# Shaping a nanobody against the bacterial UPF0102 protein A2V86_12675

Target sequence: MALRFLKKRGYHLIEKNYVCKLGEMDIIAREKDTLAFIEVKTRTSTFFGPPQLAVTSSKQRQLSKVALYYLKEKRLEDVKARFDVVAILLGQEGEEVELIRDAFDLNWP

Starting nanobody sequence: QVQLVESGGGLVQAGDSLTLSCAASGRTFSSYAMGWFRQHPGKEREFVASIGSSGRLAYYADSVKGRFTISRDDVKNMVYLQMNSLKPEDTAVYYCAAISSPDMSRKASYYDYWGQGTQVTVSS

The predicted pose of the binder on its target:
């Protein structure tokens, strides 16, 4: 579902469920000349307004470590890279999927 | 092709609440993700909040999370920013912006249309 959504947005899948010694990355994909490291988040709708989609600072650091490890392992020194979030909203009439491009910057300690 | 006009700014005291409004004109407001940015004196614009075209999902900067709420009304072509528990650090010019896409972003470079801004001043 997230992969099908991303394909419709012009993303080309490279990896799903990438795992290394530093952690995991849900999706790694390419959009044009940019490599996107993608976190998938699932939320339930609330009547108090739109739910918050932010990735915690701790998770940002973990995902940053994984992304840098991937880039070094694949020798992608000159590649544009970014972090995206795919949000899945679960409702009574099915799922709604939204995308946040450039959801956070590289967060390195 | 979209014009955005902010209103609702003003001078308030720390701890107060304030609601900013953004009136949008144009043919495709309901198809666009919307955002609020702010600019402190002498600084670059910084992200505050974004809301997707459906109005069901939003994204907030850490500095405002829990205090600010973005919403939209596609019938009235309005975007709102409810600001609670205001702090002097929230003093800035606030800009409404739109992306020619249903998808959100925190980066100003993704936003195609910008309002003129409304001043918010929070005194201690």
């Amino acid at each position: 579902m997230a992969l099908r959504f991303l394909k419709k947005r012009g993303y080309h899948l490279i990896e799903k469920n990438y795992v290394c010694k530093l952690g995991e990355m849900d999706i790694i994909a390419r959009e044009k000349d940019t490599l996107a490291f993608i976190e998938v988040k699932t939320r339930t709708s609330t009547f108090f307004g739109p739910p918050q989609l932010a990735v915690t600072s701790s998770k940002q650091r973990q995902l940053s470590k994984v992304a840098l490890y991937y880039l070094k392992e694949k020798r992608l020194e000159d590649v544009k890279a970014r972090f995206d979030v795919v949000a899945i909203l679960l409702g009574q009439e099915g799922e709604e999927v939204e995308l946040i491009r450039d959801a956070f910057d590289l967060n390195w300690p | 092709q979209v014009q955005l006009v902010e209103s609702g700014g003003g001078l308030v005291q720390a701890g107060d609440s304030l609601t900013l409004s953004c009136a949008a004109s144009g043919r495709t407001f309901s198809s666009y993700a919307m955002g609020w940015f702010r600019q402190h004196p002498g600084k670059e614009r910084e992200f505050v909040a974004s809301i997707g075209s459906s109005g069901r999902l939003a994204y907030y900067a850490d500095s405002v999370k829990g205090r600010f709420t973005i919403s939209r009304d596609d019938v009235k072509n309005m975007v709102y920013l409810q600001m609670n528990s205001l702090k002097p650090e929230d003093t800035a010019v606030y800009y409404c912006a739109a992306i020619s896409s249903p998808d959100m972003s925190r980066k100003a470079s993704y936003y195609d249309y910008w309002g003129q801004g409304t001043q918010v001043t929070v005194s201690s």

Residues are numbered sequentially along each chain, without an antibody numbering scheme. The nanobody's CDR2 loop lies against the target's Pro50–Ala54 loop and the acidic strand residues Glu96 and Glu98. Its CDR3 follows the target from Leu99 to Asp105 and also reaches Arg9.

All structures and binding effects here are computed estimates that await experimental confirmation. Each step alters the template, meaning the best design so far, and is compared with it.

## 1. G52E/R56G

The change G52E/R56G loosens the nanobody's predicted hold, and no reliable pose emerges. In the template, CDR2 Gly52 grazes the target's Glu98, while Arg56 rests on target Leu89 and forms a salt bridge with Glu96. Adding an acid and removing a base beside two glutamates plausibly causes repulsion, though neither change is tested alone. The template stays.

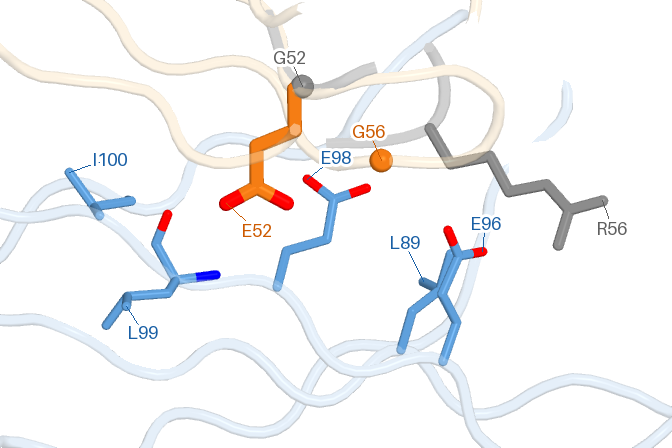
R56G/G52E laid onto the earlier pose near target Leu89, Glu96 and Glu98, with old side chains gray, new ones orange and target residues blue. Each close-up shows one of several predicted models, with close polar atoms joined by dashes; the description keeps to bonds found in a majority of the models.

## 2. L57K

Against the template, L57K is predicted to bind worse. CDR2 Leu57 sits against the target's Pro51, Leu53 and Glu98, whereas the lysine variant cannot be placed with confidence. Despite the nearby acid, this partly hydrophobic spot probably accommodates a charge poorly. Leucine is kept.

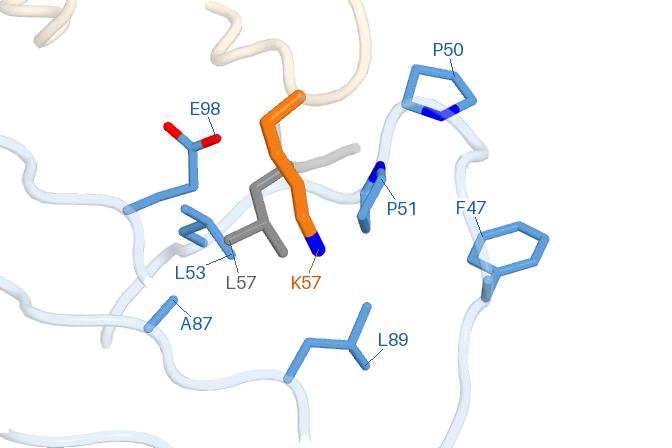
L57K among target Pro51, Leu53, Ala87, Leu89 and Glu98.

## 3. S54L

Given S54L, predicted binding rises. CDR2 Ser54 hydrogen-bonds to the target's Glu96 and Glu98, while leucine only brushes them, so the contacts do not explain the gain. The variant becomes the template.

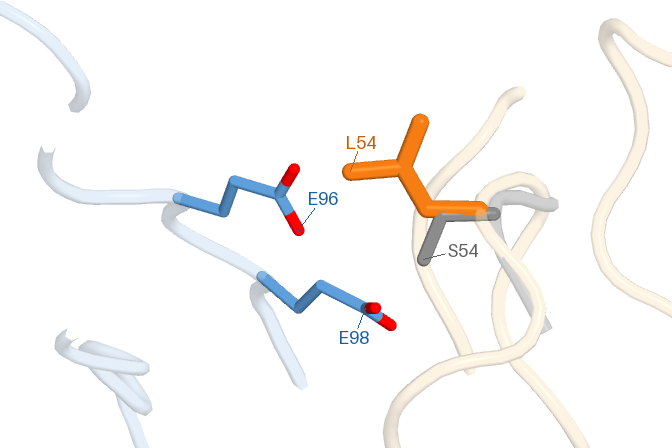
S54L beside target Glu96 and Glu98.

## 4. I99Q/R106H

With I99Q/R106H, the modelled association improves. CDR3 position 99 has no lasting target contact in either form. Arg106 hydrogen-bonds to the target backbone at Asp102, Ala103 and Phe104 and forms a salt bridge with Asp105. His106 lies against the first three, pairs backbone to backbone with Asp102 and hydrogen-bonds to Asp105.

Framework Tyr60 also gains a backbone hydrogen bond with target Leu53. The compact ring may let the nanobody settle better, but Gln99 could contribute indirectly. Both changes are carried forward.

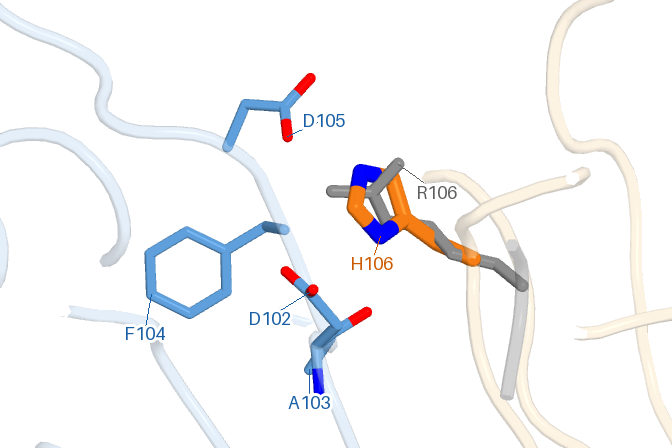
R106H against target Asp102, Ala103, Phe104 and Asp105.

## 5. L54S/S105T

Following L54S/S105T, the nanobody is expected to bind more tightly. Leu54 has no stable contact by now, and restoring serine recovers a hydrogen bond to target Glu98. In CDR3, Thr105 keeps serine's hydrogen bonds to the backbone of target Arg101 and Asp102, and its branched side chain may steady the loop.

Since leucine was favored at 54 in step 3, the gain cannot simply be assigned to serine. Both changes enter the template.

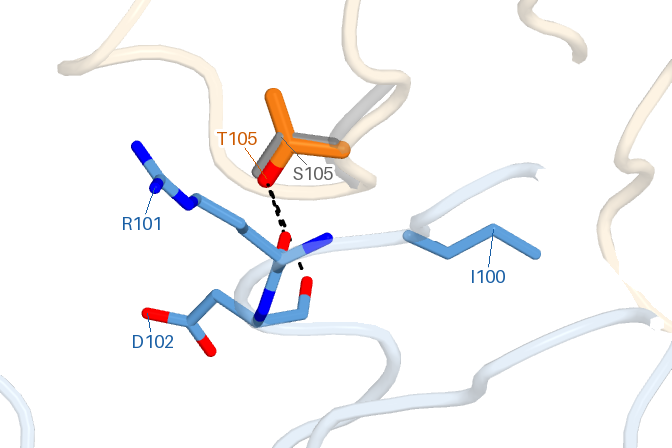
S105T beside target Ile100, Arg101 and Asp102.

## 6. M104L/H106G

The change M104L/H106G leaves the predicted hold about the same. Like methionine, CDR3 Leu104 touches the target's Ile100 and pairs with the backbone of Leu99 and Arg101. Gly106 loses the ring's contacts but keeps the backbone bond to target Asp102.

Main-chain bonds may therefore carry much of this stretch, although new contacts from nanobody Leu57 to target Ala87 and Ile100 could offset a loss. The template is unchanged.

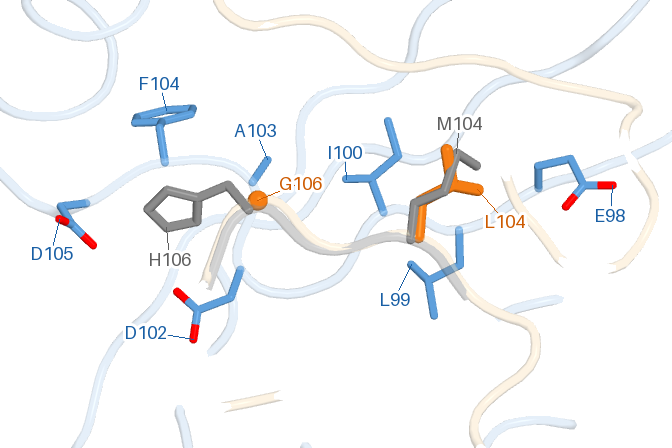
H106G/M104L along target Glu98–Ile100 and Asp102–Asp105.

## 7. I51L/Y59N

Relative to the template, I51L/Y59N is predicted to bind far worse, with no dependable pose. CDR2 Ile51 only skims the target's Pro50. Tyr59, however, lies across target Leu53, Ala54, Ile100 and Ala103 and hydrogen-bonds to the Ala103 backbone. Asparagine is probably too short and polar to span this patch, though Leu51 may share the blame. Neither change is kept.

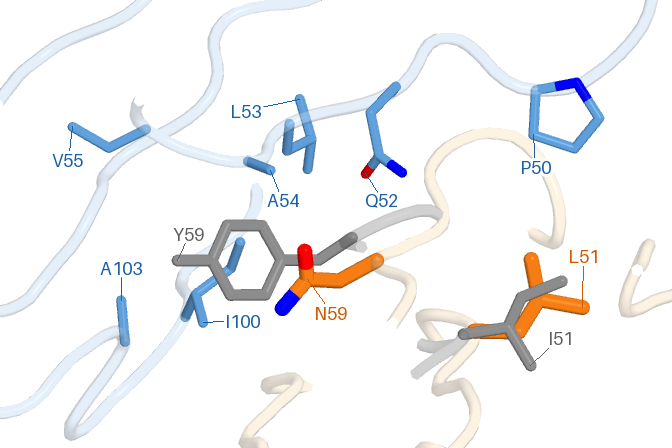
Y59N/I51L near target Pro50, Leu53, Ala54, Ile100 and Ala103.

## 8. S100D/K107N

Given S100D/K107N, computed binding rises. CDR3 position 100 makes no steady contact before or after. Lys107 touches the target's Asp102 and forms a salt bridge with Asp105, while Asn107 gives up that bridge and hydrogen-bonds to Asp102.

Nanobody His106 gains a bond to the target's Asp105 backbone, and Tyr110 loses its bond to Asp102. A short amide may suit this site better than a flexible charge, but the two changes are not separated. Both join the template.

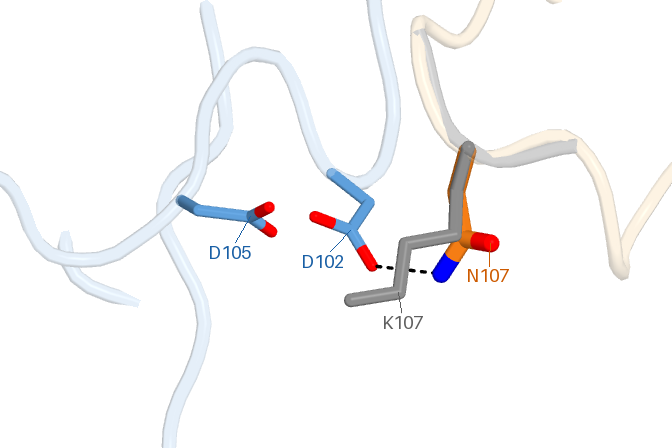
K107N beside target Asp102 and Asp105.

## 9. L57I/M104Q

With L57I/M104Q, the modelled association deteriorates sharply. Ile57 still meets the target's Leu53 and Glu98 and gains Ala87, but loses Pro51 and Leu89. Gln104 preserves methionine's contacts and adds a hydrogen bond to target Glu98, while nanobody Arg56 loses its salt bridge to that residue.

Isoleucine's branching may fit poorly, or glutamine may compete with Arg56 for the acid. The template stands.

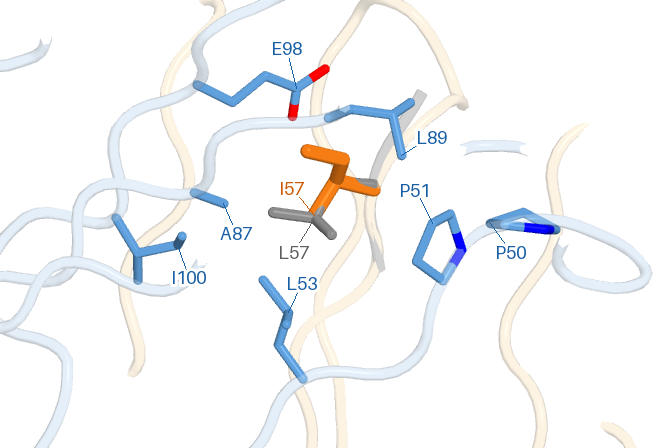
L57I among target Pro51, Leu53, Ala87, Leu89 and Glu98.

## 10. G55S/M104L

Following G55S/M104L, the nanobody is expected to bind much less tightly. CDR2 Gly55 lightly touches the target's Pro50, and serine makes no consistent contact. Leu104 again reproduces methionine's contacts, and framework Lys65 loses touch with target Gln52.

These small differences do not explain the drop. Because Leu104 was tolerated in step 6, albeit with a different partner, suspicion falls on Ser55: the loop may need a backbone conformation that favors glycine. Both changes are discarded.

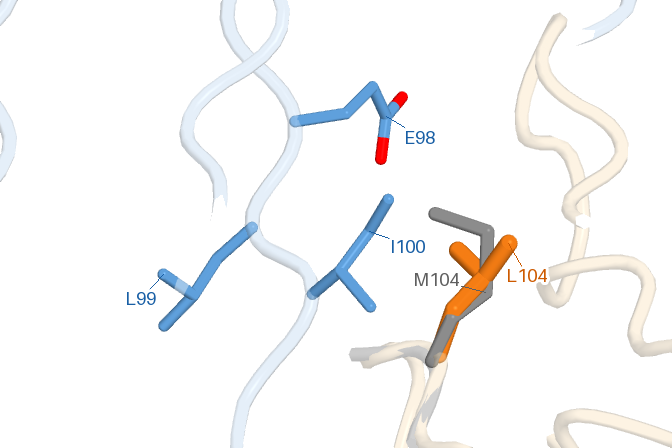
M104L beside target Glu98, Leu99 and Ile100.

## 11. D103K

The change D103K greatly loosens the predicted hold and leaves the pose uncertain. CDR3 Asp103 forms a salt bridge with the target's Arg9 and rests against Leu99 and Arg101. Reversing its charge beside two arginines likely turns attraction into repulsion. Aspartate stays.

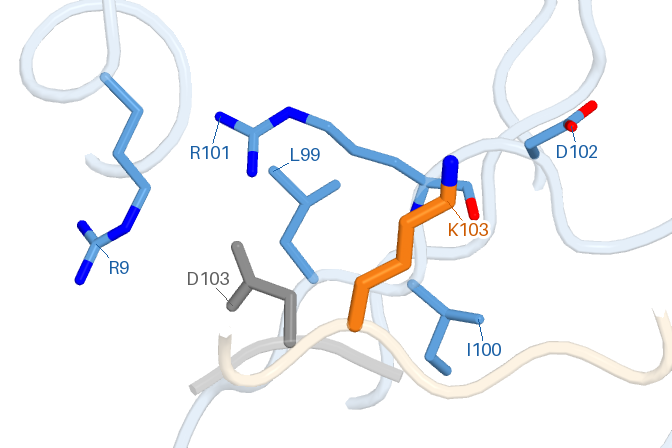
D103K near target Arg9, Leu99 and Arg101.

## 12. H106R/N107K

Compared with the template, H106R/N107K is predicted to bind far worse. The restored starting residues both form salt bridges with the target's Asp105, and Arg106 adds one with Asp102. Yet the backbone pairing of position 106 with Asp102 disappears, as do nanobody Tyr60's backbone bond to target Leu53 and Arg56's bridge to Glu98.

Together with steps 4 and 8, this suggests that long basic side chains disturb the wider fit by more than their charges repay. His106 and Asn107 remain.

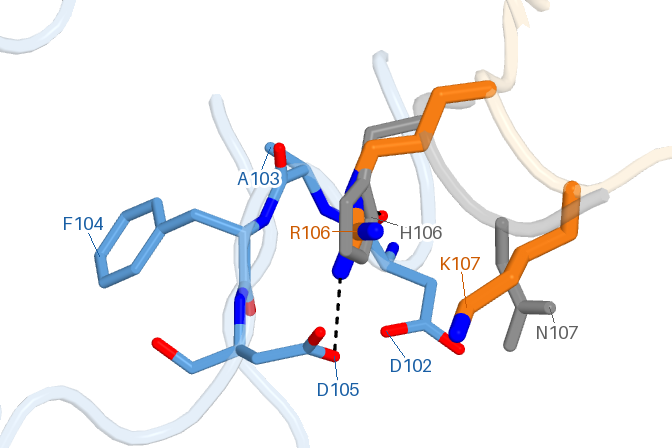
H106R/N107K against target Asp102, Ala103, Phe104 and Asp105.

## 13. Y59W

Given Y59W, predicted binding drops steeply. Tryptophan retains all of tyrosine's contacts and also reaches the target's Val55 and Val85, while framework Thr69 gains a hydrogen bond to target Gln52. The contacts alone do not account for the loss, though the larger ring may crowd the site. Tyrosine is retained.

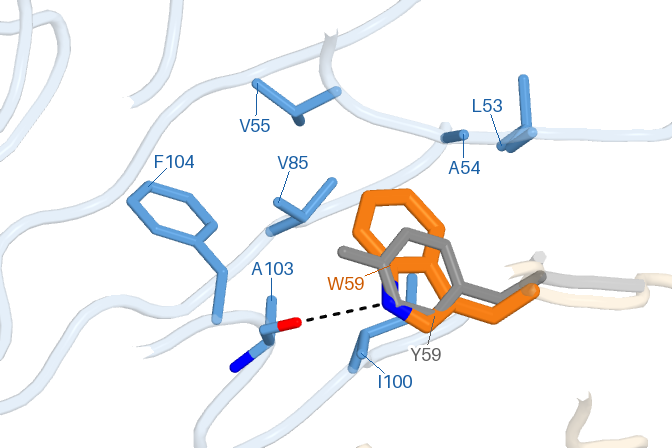
Y59W among target Leu53, Ala54, Val55, Val85, Ile100 and Ala103.

## 14. A58I/Y59G

With A58I/Y59G, the modelled association deteriorates severely, and no convincing pose is found. In the template, CDR2 Ala58 makes backbone hydrogen bonds with the target's Pro51 and Leu53. Isoleucine's bulk could obstruct that close approach, while Gly59 removes the ring covering target Leu53 and Ile100. Either could be responsible, and neither is kept.

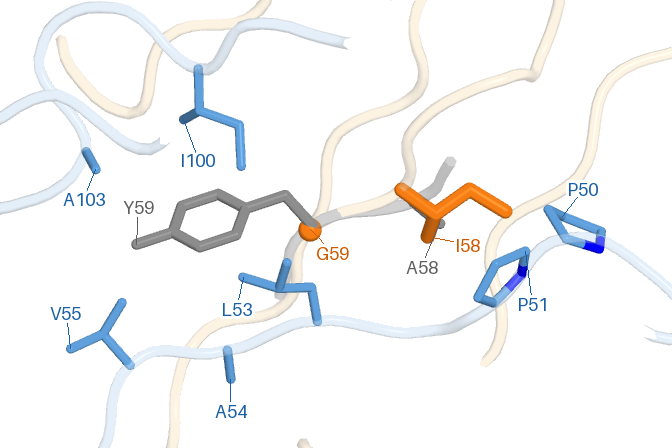
Y59G/A58I laid onto the earlier pose near target Pro51, Leu53, Ile100 and Ala103.

## 15. R56I

Following R56I, the nanobody is expected to bind less tightly. Arg56 forms salt bridges with the target's Glu96 and Glu98. Isoleucine touches both acids and Leu89 but cannot balance their charge, which is the likely cost and agrees with step 1. Arginine stays.

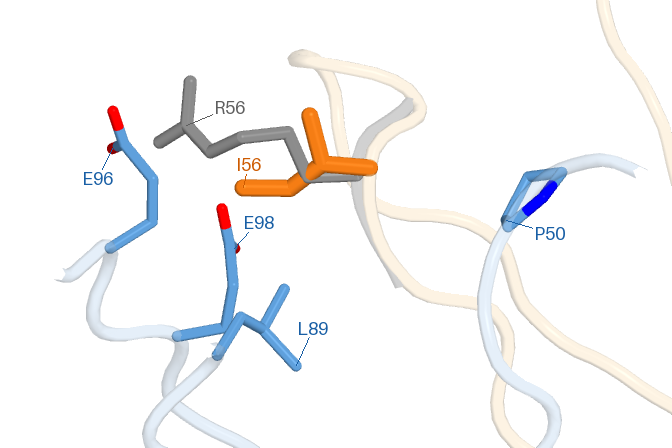
R56I beside target Leu89, Glu96 and Glu98.

## 16. L57Y/Y110W

The change L57Y/Y110W makes the predicted hold much looser, with no trustworthy pose. Leu57 nestles among the target's Pro51, Leu53, Leu89 and Glu98, and CDR3 Tyr110 leans on target Asp102. Both replacements are larger, so crowding is plausible at either site. The template is kept.

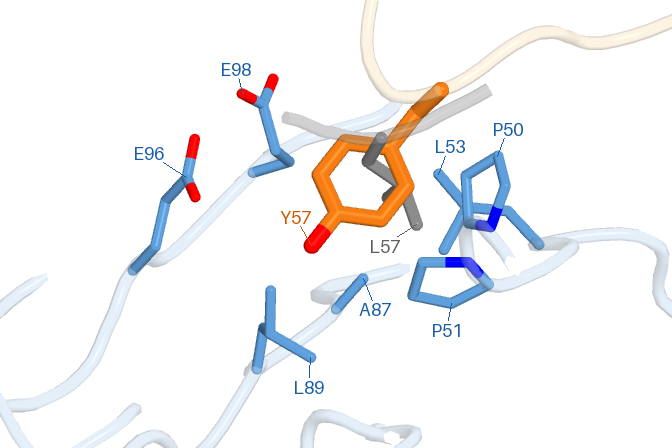
L57Y among target Pro51, Leu53, Leu89 and Glu98.

## What this target wants from a binder

The best design comes from step 8 and carries I99Q/S100D/S105T/R106H/K107N, all in CDR3. It is predicted to bind far better than the start, with a confidently modelled interface.

Final nanobody sequence: QVQLVESGGGLVQAGDSLTLSCAASGRTFSSYAMGWFRQHPGKEREFVASIGSSGRLAYYADSVKGRFTISRDDVKNMVYLQMNSLKPEDTAVYYCAAQDSPDMTHNASYYDYWGQGTQVTVSS

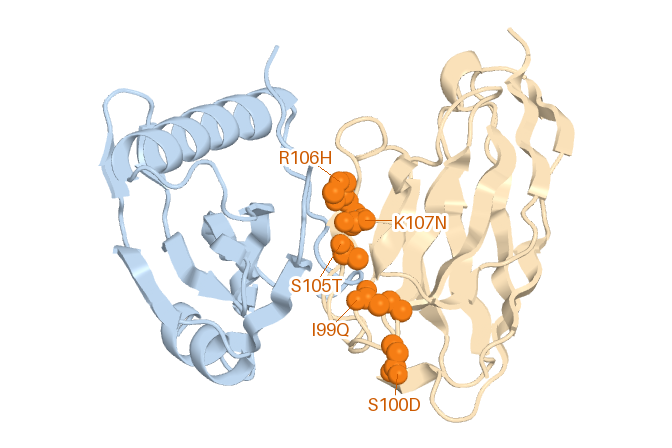
The final complex, with the target pale blue, the nanobody pale orange and side chains that differ from the start as orange spheres.

In CDR2, the predictions favor a positive Arg56 facing the target's Glu96 and Glu98, an aliphatic Leu57 against Pro51, Leu53 and Leu89, and Tyr59 spanning Leu53, Ala54, Ile100 and Ala103. Small residues at nanobody positions 52, 55 and 58 look safest, though each was only changed as part of a pair. Position 54 shows no consistent preference.

In CDR3, they favor an acidic Asp103 near the target's Arg9 and Arg101, with Met104 pairing along the backbone of target Leu99 and Arg101. Compact polar residues, here Thr105, His106 and Asn107, suit the target's Arg101–Asp105 stretch.

The predictions disfavor removing the nanobody's positive charge at 56, placing lysine at 57 or 103, making the residue at 59 larger or much smaller, and combining long basic side chains at 106 and 107. Extra contacts or salt bridges are not enough in themselves, and the favored designs preserve backbone hydrogen bonds and closely matched side-chain sizes.